Reshaping a nanobody against a Marinobacter antitoxin domain

The nanobody covers a surface of helices and adjoining loops on its target, an antitoxin Xre/MbcA/ParS-like toxin-binding domain-containing protein from Marinobacter. All structures and binding outcomes here are predicted from models of the complex, not measured.

Target sequence: MSGQTRSLEEEQAAARKAVIEAFDGDAELAESWLNQPIKAIGNEKPIDLMNSLERIRILRGLIKKLEQRL

Starting nanobody: QVQLQESGGGLVQAGGSLRLSCAASERTDSINIMGWFRQAPGREREFLAQILLTYDSTYYAESVKDRTTISRDNAKNTVYLEMNNLNADDTGIYFCAASRRLGGRLARAVDYWGQGTQVTVSS

The two are predicted to dock like this:
Amino acid sequence: MSGQTRSLEEEQAAARKAVIEAFDGDAELAESWLNQPIKAIGNEKPIDLMNSLERIRILRGLIKKLEQRL
Amino acid sequence: QVQLQESGGGLVQAGGSLRLSCAASERTDSINIMGWFRQAPGREREFLAQILLTYDSTYYAESVKDRTTISRDNAKNTVYLEMNNLNADDTGIYFCAASRRLGGRLARAVDYWGQGTQVTVSS
């Protein structure tokens, strides 16, 4: 049983769920956002941050800014 | 209160382009999504494009995405709509819209509408 490979896959799924929730459950908007370069991260696409657990932490930070409420 | 004022409408030749502006009257920290709709004669109001002011993330209606750009001026509370290769079906009233929601589809939660600007495409 591989803990690292399963853990990365689990974190990727959790991040996708979080993006979808940040867009009010709209998976199409979430996918569109994931595929657009963002200047704040050097014009990388958010989806490209899903290649490691450490970069997923960066992605979770971006998602939190989308969810910020006053 | 937020007031939205559109400009840039008018008569345009078929095959031409439009560039519309929408100025918001308040600081953008209370508005998180801005976008554009249009209403052709005899048809329902149609979503065209939105920009999420967090990260300037955009989303377009499939029918117009190949010839439409939404953008904003970071120094002003202004968003723009550019649409190329116009035809008669693009004739209608174009409305700016805004939402205080942090994310999601503008069409589901418009808080503020502009008065609209007429665009007429002639052949």

Numbering runs sequentially along each chain, and residues belong to the nanobody unless marked as the target's. CDR1, CDR2 and CDR3 are its binding loops. Each variant is made from and compared with the incumbent, the best design so far, which stays unless a replacement is stated.

Problem: What do Asp56 to Lys and Thr58 to Gln do in CDR2?

Solution: Predicted affinity is much lower, and the variant has no reliable pose. Asp56 only grazes target Gln36, but Thr58 hydrogen-bonds to it through backbone and side chain. Either the charge reversal or the longer side chain could be responsible.

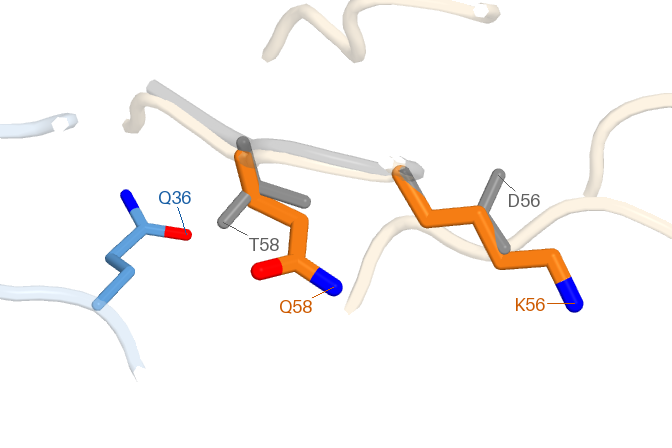
Thr58 to Gln and Asp56 to Lys near target Gln36, with old side chains gray, new ones orange and target residues blue. These views use one predicted model apiece and draw its polar contacts as dashes; the text follows the consensus of the predictions, so the two can differ.

Problem: How do Asp29 to Tyr (CDR1), Tyr55 to His and Ser57 to Lys (CDR2), and Gly103 to Ser (CDR3) fare?

Solution: The predicted loss is large, with no dependable placement. Asp29 and Gly103 hardly touch the target, whereas Tyr55 lies against target Trp33, Ile38, Ala40, Leu62, Lys65 and Leu66, and Ser57 hydrogen-bonds to that tryptophan. Polar histidine and charged lysine plausibly suit this largely hydrophobic patch poorly.

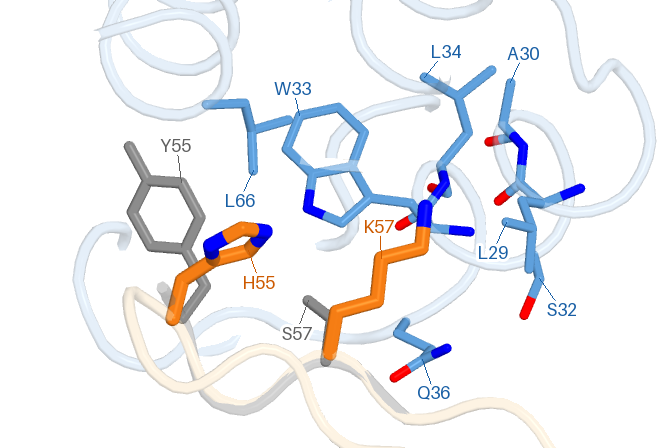
Tyr55 to His and Ser57 to Lys, overlaid on the earlier pose near target Trp33, Gln36 and Leu66.

Problem: What follows from Asn32 to Arg (CDR1), Tyr55 to Phe, Ser57 to Thr and Arg100 to Ala (CDR3)?

Solution: The modelled interaction gets stronger, making this the incumbent. Phe55 keeps most of tyrosine's packing while giving up a hydrogen bond to the target's Leu62 backbone. Thr57 trades serine's hydrogen bond for packing against target Trp33 and Gln36, and Thr58 gains a backbone bond to target Ser32. Arg32 makes only glancing contact, and position 100 none that lasts. A less polar CDR2 may help, though no substitution is isolated.

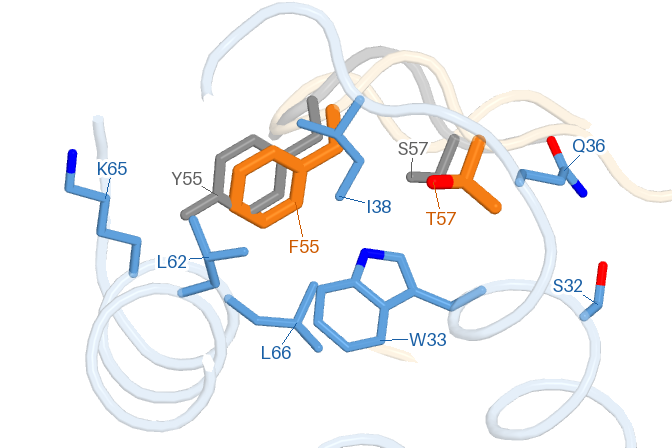
Tyr55 to Phe and Ser57 to Thr beside target Trp33, Gln36, Ile38 and Leu62.

Problem: What about Leu52 to Val and Tyr59 to Ser in CDR2, with Leu102 to Ala and Arg105 to Asn in CDR3?

Solution: The calculation strongly disfavors them and finds no convincing pose. All four side chains shrink. Leu52 is marginal, but Tyr59 covers target Glu28 and Leu29, Leu102 rests on target Leu66 and Glu67, and Arg105 forms salt bridges with target Asp26 and Glu28. Losing both packing and charge pairing probably costs too much.

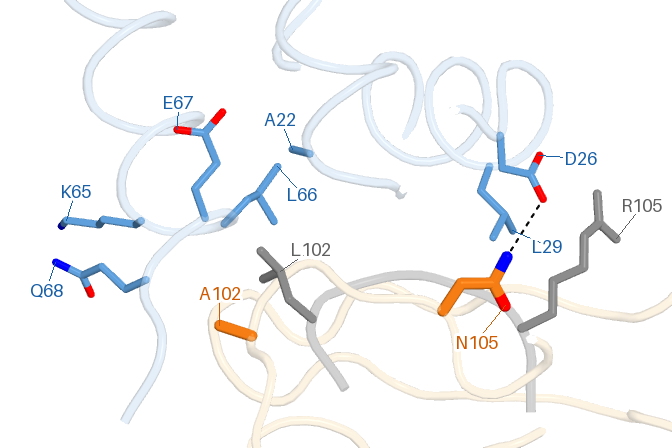
Arg105 to Asn and Leu102 to Ala near target Asp26, Leu29, Leu66 and Glu67.

Problem: How does Phe55 to Tyr work with Thr57 to Lys?

Solution: Predicted affinity falls sharply, and the pose becomes uncertain. Tyrosine fits at 55 in the starting design, so suspicion falls on Lys57, which replaces compact packing on target Trp33 and Gln36 with a long, charged chain. Both variants carrying it lack a reliable pose.

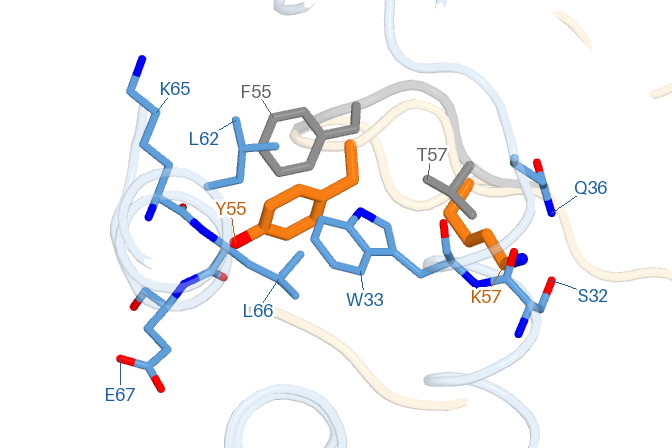
Phe55 to Tyr and Thr57 to Lys, superimposed on the earlier pose near target Trp33, Gln36 and Leu62.

Problem: What comes of Asp29 to Glu, Leu53 to Trp (CDR2), Tyr59 to Leu and Leu102 to Lys?

Solution: The modelled interaction gets much weaker. Positions 29 and 53 make no lasting contact before or after. Leu59 still packs but cannot hydrogen-bond to target Glu28, and Lys102 leaves target Leu66 for the terminal Leu70. The pose shifts, and Arg101 in CDR3 loses its salt bridge to target Asp24, so the cost may be spread across the interface.

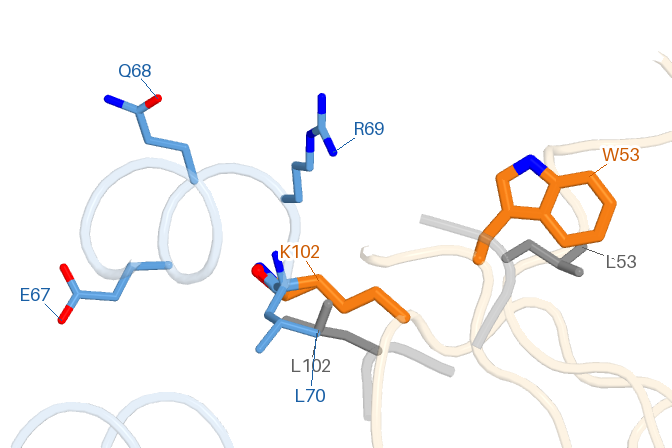
Leu102 to Lys and Leu53 to Trp with target Glu67 through Leu70, the old binder laid onto the new pose.

Problem: What happens with Thr57 to Tyr and Thr58 to Arg?

Solution: Predicted affinity is lower. Tyr57 reaches further, packing on target Phe23, Leu29 and Ser32 and adding hydrogen bonds. However, Arg58 keeps only the backbone bond to target Gln36, and Tyr59, Leu102 and Arg105 each lose some packing. Local gains seem to come at the expense of other contacts.

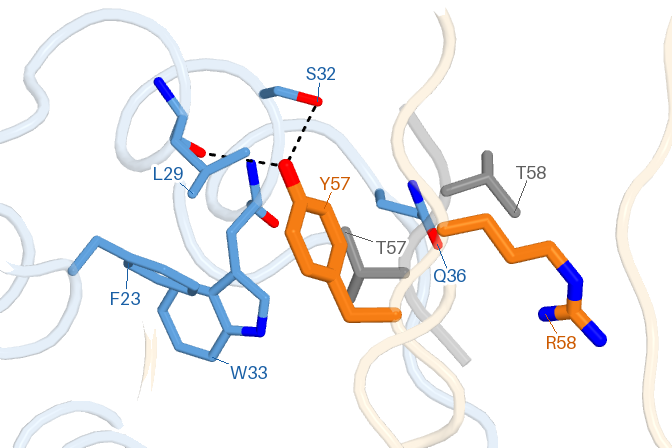
Thr57 to Tyr and Thr58 to Arg among target Phe23, Leu29, Ser32, Trp33 and Gln36.

Problem: What is the effect of Arg32 to Asn and Arg101 to Ser?

Solution: Predicted affinity is about unchanged. Either residue at 32 merely brushes the target's tail, and Ser101 gives up the salt bridge to target Asp24. That bridge appears dispensable here, perhaps because water competes well for such charges.

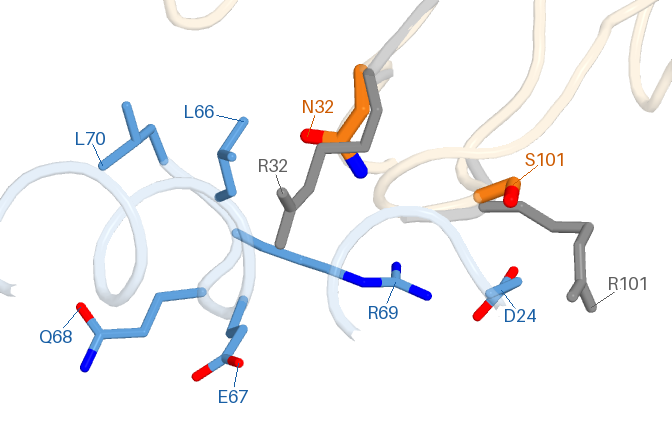
Arg32 to Asn and Arg101 to Ser near target Asp24, Gln68, Arg69 and Leu70.

Problem: How do Thr54 to Ile (CDR2) and Leu102 to Ser compare?

Solution: They bring a predicted gain and become part of the incumbent. Ile54 packs against target Lys65, which threonine only skims; lysine's hydrocarbon stem can make a good partner for a nonpolar group. Ser102 exchanges leucine's packing for a hydrogen bond to the target's Leu66 backbone. Either or both may contribute.

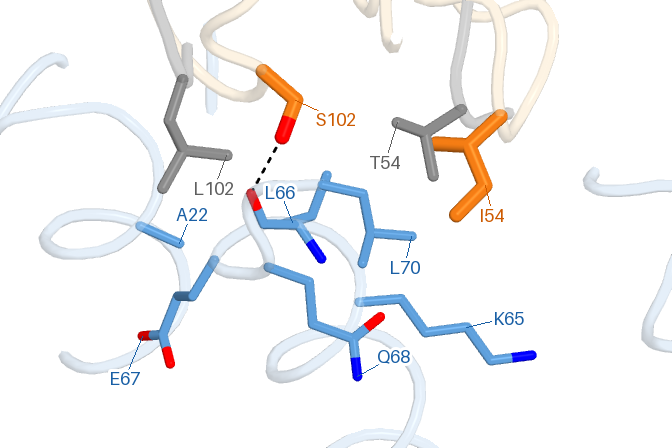
Leu102 to Ser and Thr54 to Ile beside target Lys65, Leu66 and Glu67.

Problem: What results from Leu52 to Ile, Asp56 to Thr, Tyr59 to Lys and Arg101 to Lys?

Solution: A large predicted loss follows, without a trustworthy pose. Positions 52 and 56 have only faint contacts, and 101 stays positive. The likeliest cause is removing the Tyr59 ring from target Glu28 and Leu29, although lysine could in principle pair with the glutamate.

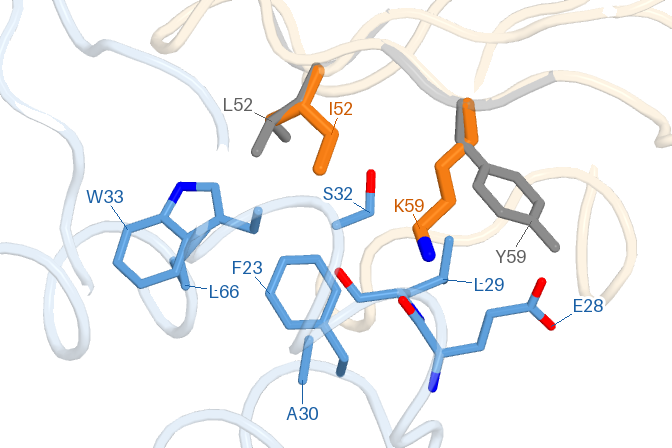
Tyr59 to Lys and Leu52 to Ile, overlaid on the earlier pose near target Phe23, Glu28 and Leu29.

Problem: How does the design respond to Ser30 to Asn (CDR1), Ile54 to Ala, Phe55 to Leu and Arg101 to Phe?

Solution: The modelled interaction weakens. Asn30 loosens contact with target Leu70, Ala54 scarcely reaches target Lys65, and Leu55 no longer packs on target Trp33 or Ile38. Phe101 leans on target Arg69 instead of pairing with target Asp24. Thinner CDR2 packing is a reasonable suspect.

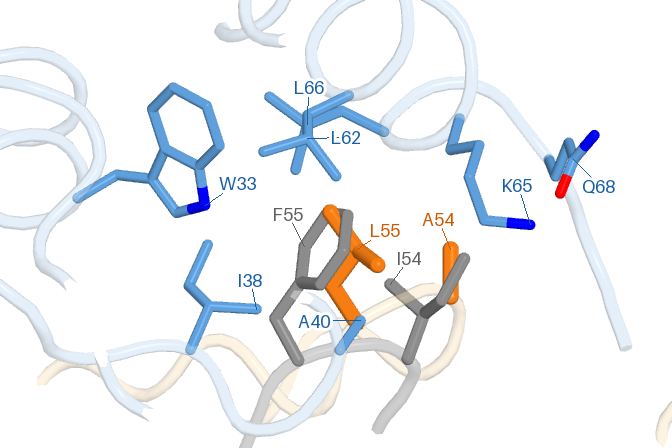
Phe55 to Leu and Ile54 to Ala near target Trp33, Ile38, Leu62 and Lys65.

Problem: What do Ile54 to Ala and Phe55 to Leu do by themselves?

Solution: This pair is also disfavored by the calculation. The same CDR2 packing disappears, along with the hydrogen bonds from Thr58 to target Ser32 and from Ser102 to target Leu66. These two substitutions suffice for a loss, suggesting that bulk here also steadies other contacts.

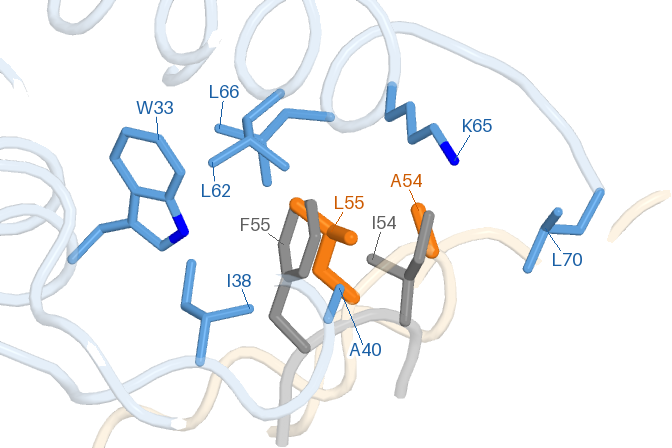
Phe55 to Leu and Ile54 to Ala with target Trp33, Ile38, Lys65 and Leu66.

Problem: What about Arg32 to Lys, Ser102 to Glu, Arg105 to Lys and Arg108 to Tyr (CDR3)?

Solution: Predicted affinity drops. Lys32 still rests on target Leu70, Lys105 retains the salt bridges but not the packing on target Asp26, and Tyr108 just grazes that aspartate. Glu102 loses serine's hydrogen bond. CDR3 becomes less positive beside acidic target residues, which may explain the decline.

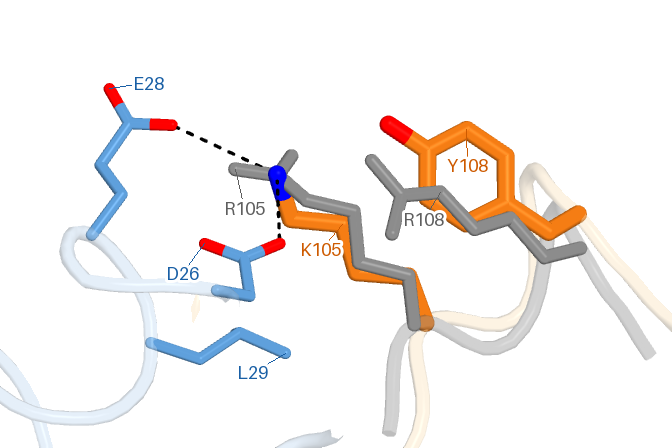
Arg105 to Lys and Arg108 to Tyr near target Asp26, Glu28 and Leu29.

Problem: How do Phe55 to Met and Arg101 to Leu fare?

Solution: The result is a predicted loss. Met55 keeps most of the packing but misses target Ile38, and Leu101 abandons target Asp24. Since that salt bridge seemed dispensable earlier, the missing aromatic ring is the likelier cause.

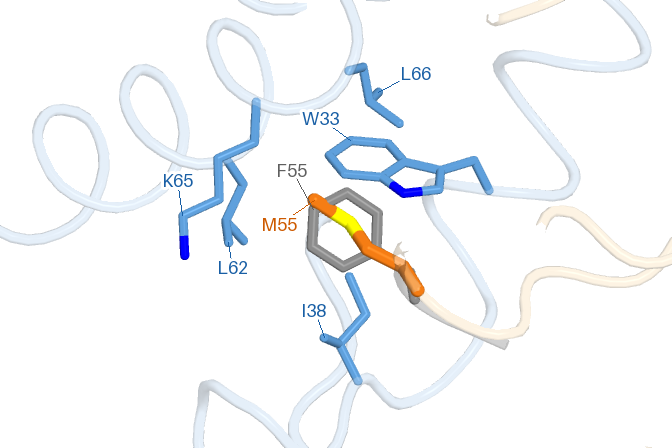
Phe55 to Met among target Trp33, Ile38, Leu62, Lys65 and Leu66.

Problem: What changes with Tyr59 to Phe and Gly103 to Leu?

Solution: The modelled interaction stays about as strong. Phe59 loses the hydrogen bond to target Glu28 but packs on target Leu29 and Ser32. Leu103 adds packing on target Phe23 and Leu66, while Ser102 switches its bond to target Asp24. The ring at 59 may matter more than its hydroxyl, or gains may offset losses.

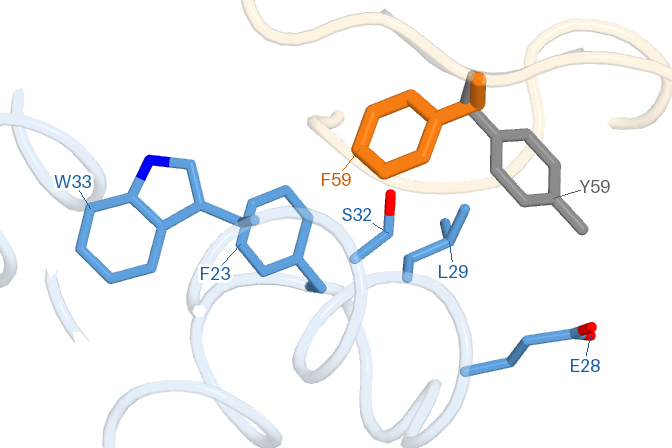
Tyr59 to Phe beside target Glu28, Leu29 and Ser32.

Problem: What do Thr58 to Gln and Ser102 to Thr do?

Solution: Predicted affinity holds roughly level. Gln58 preserves the backbone bonds to target Ser32 and Gln36, while the side-chain bond at 58 and the bond from 102 to target Leu66 disappear. Neither seems essential, and tolerance of Gln58 points toward Lys56 as the trouble in the first variant.

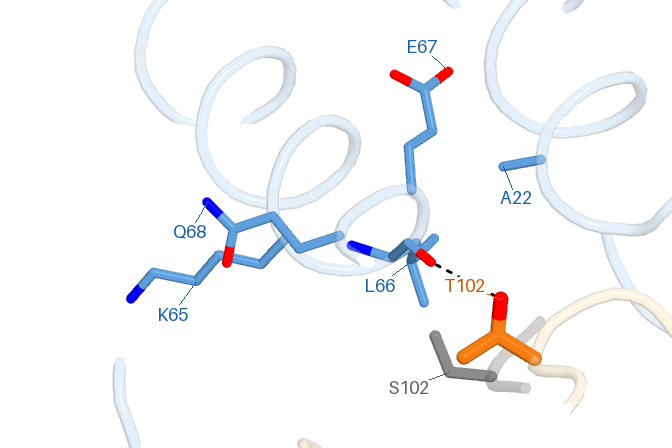
Ser102 to Thr near target Ala22 and Leu66.

Problem: What follows from Leu52 to Tyr and Ser102 to Trp?

Solution: The calculation disfavors the variant. Tyr52 gains packing on target Phe23, and Trp102 packs on target Leu66 and Glu67 while bonding to the target's Ala22 backbone instead of Leu66. These added contacts do not explain the loss, though crowding is possible.

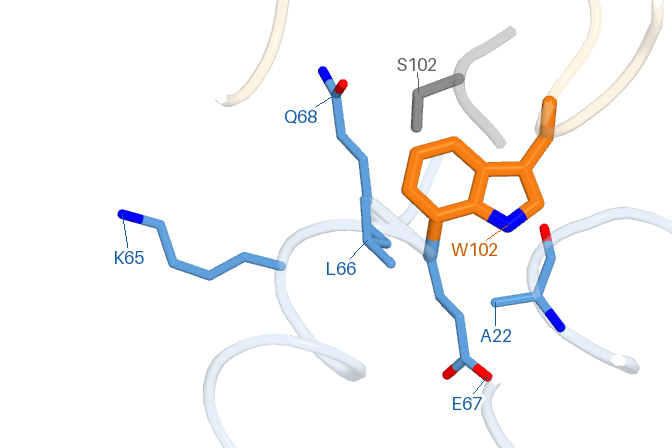
Ser102 to Trp near target Ala22, Leu66 and Glu67.

Problem: What is the effect of Ile33 to Val (CDR1) and Gly104 to Ala (CDR3)?

Solution: Predicted affinity is higher, and the variant becomes the incumbent. Position 33 has no lasting target contact, and Ala104, like glycine, only brushes target Asp24 and Leu29. Ser102 gains packing on target Leu66, while Arg105 loses its packing on target Leu29. The contacts offer little explanation; alanine may stiffen the loop.

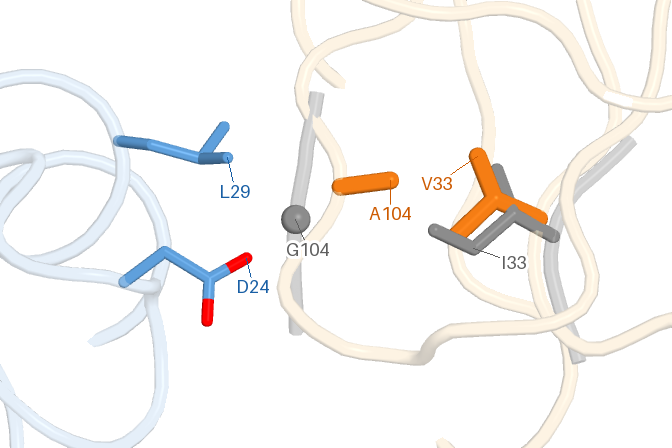
Gly104 to Ala and Ile33 to Val, with target Asp24 and Leu29.

This incumbent is the best design overall, with a confidently modelled interface and much higher predicted affinity than the start. It carries Asn32 to Arg, Ile33 to Val, Thr54 to Ile, Tyr55 to Phe, Ser57 to Thr, Arg100 to Ala, Leu102 to Ser and Gly104 to Ala.

Final nanobody: QVQLQESGGGLVQAGGSLRLSCAASERTDSIRVMGWFRQAPGREREFLAQILLIFDTTYYAESVKDRTTISRDNAKNTVYLEMNNLNADDTGIYFCAASARSGARLARAVDYWGQGTQVTVSS

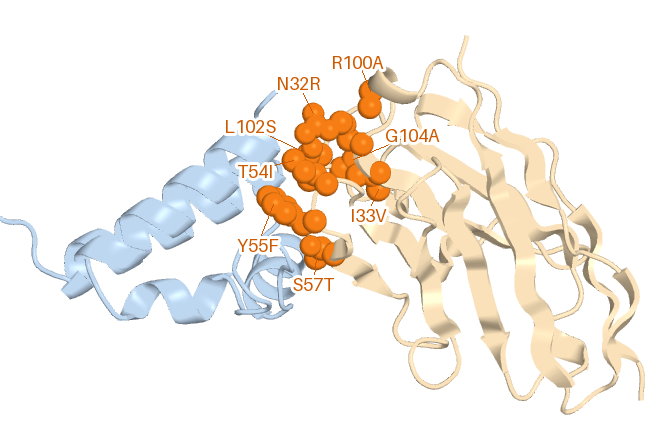
The final complex, target pale blue and binder pale orange, with side chains that differ from the start as orange spheres.

The predictions favor a CDR2 with phenylalanine at 55 against target Trp33, Ile38, Leu62, Lys65 and Leu66, flanked by nonpolar Ile54 and compact Thr57. Position 58 supplies backbone hydrogen bonds, and 59 does best with an aromatic ring over target Leu29. In CDR3, they favor a small hydroxyl-bearing residue at 102, alanine at 104 alongside Val33 in CDR1, and arginine at 105 facing target Asp26 and Glu28. Although these preferences come from combined substitutions, the calculations argue against lysine at 56 or 57, nonaromatic residues at 55 or 59, and large or charged replacements for Ser102.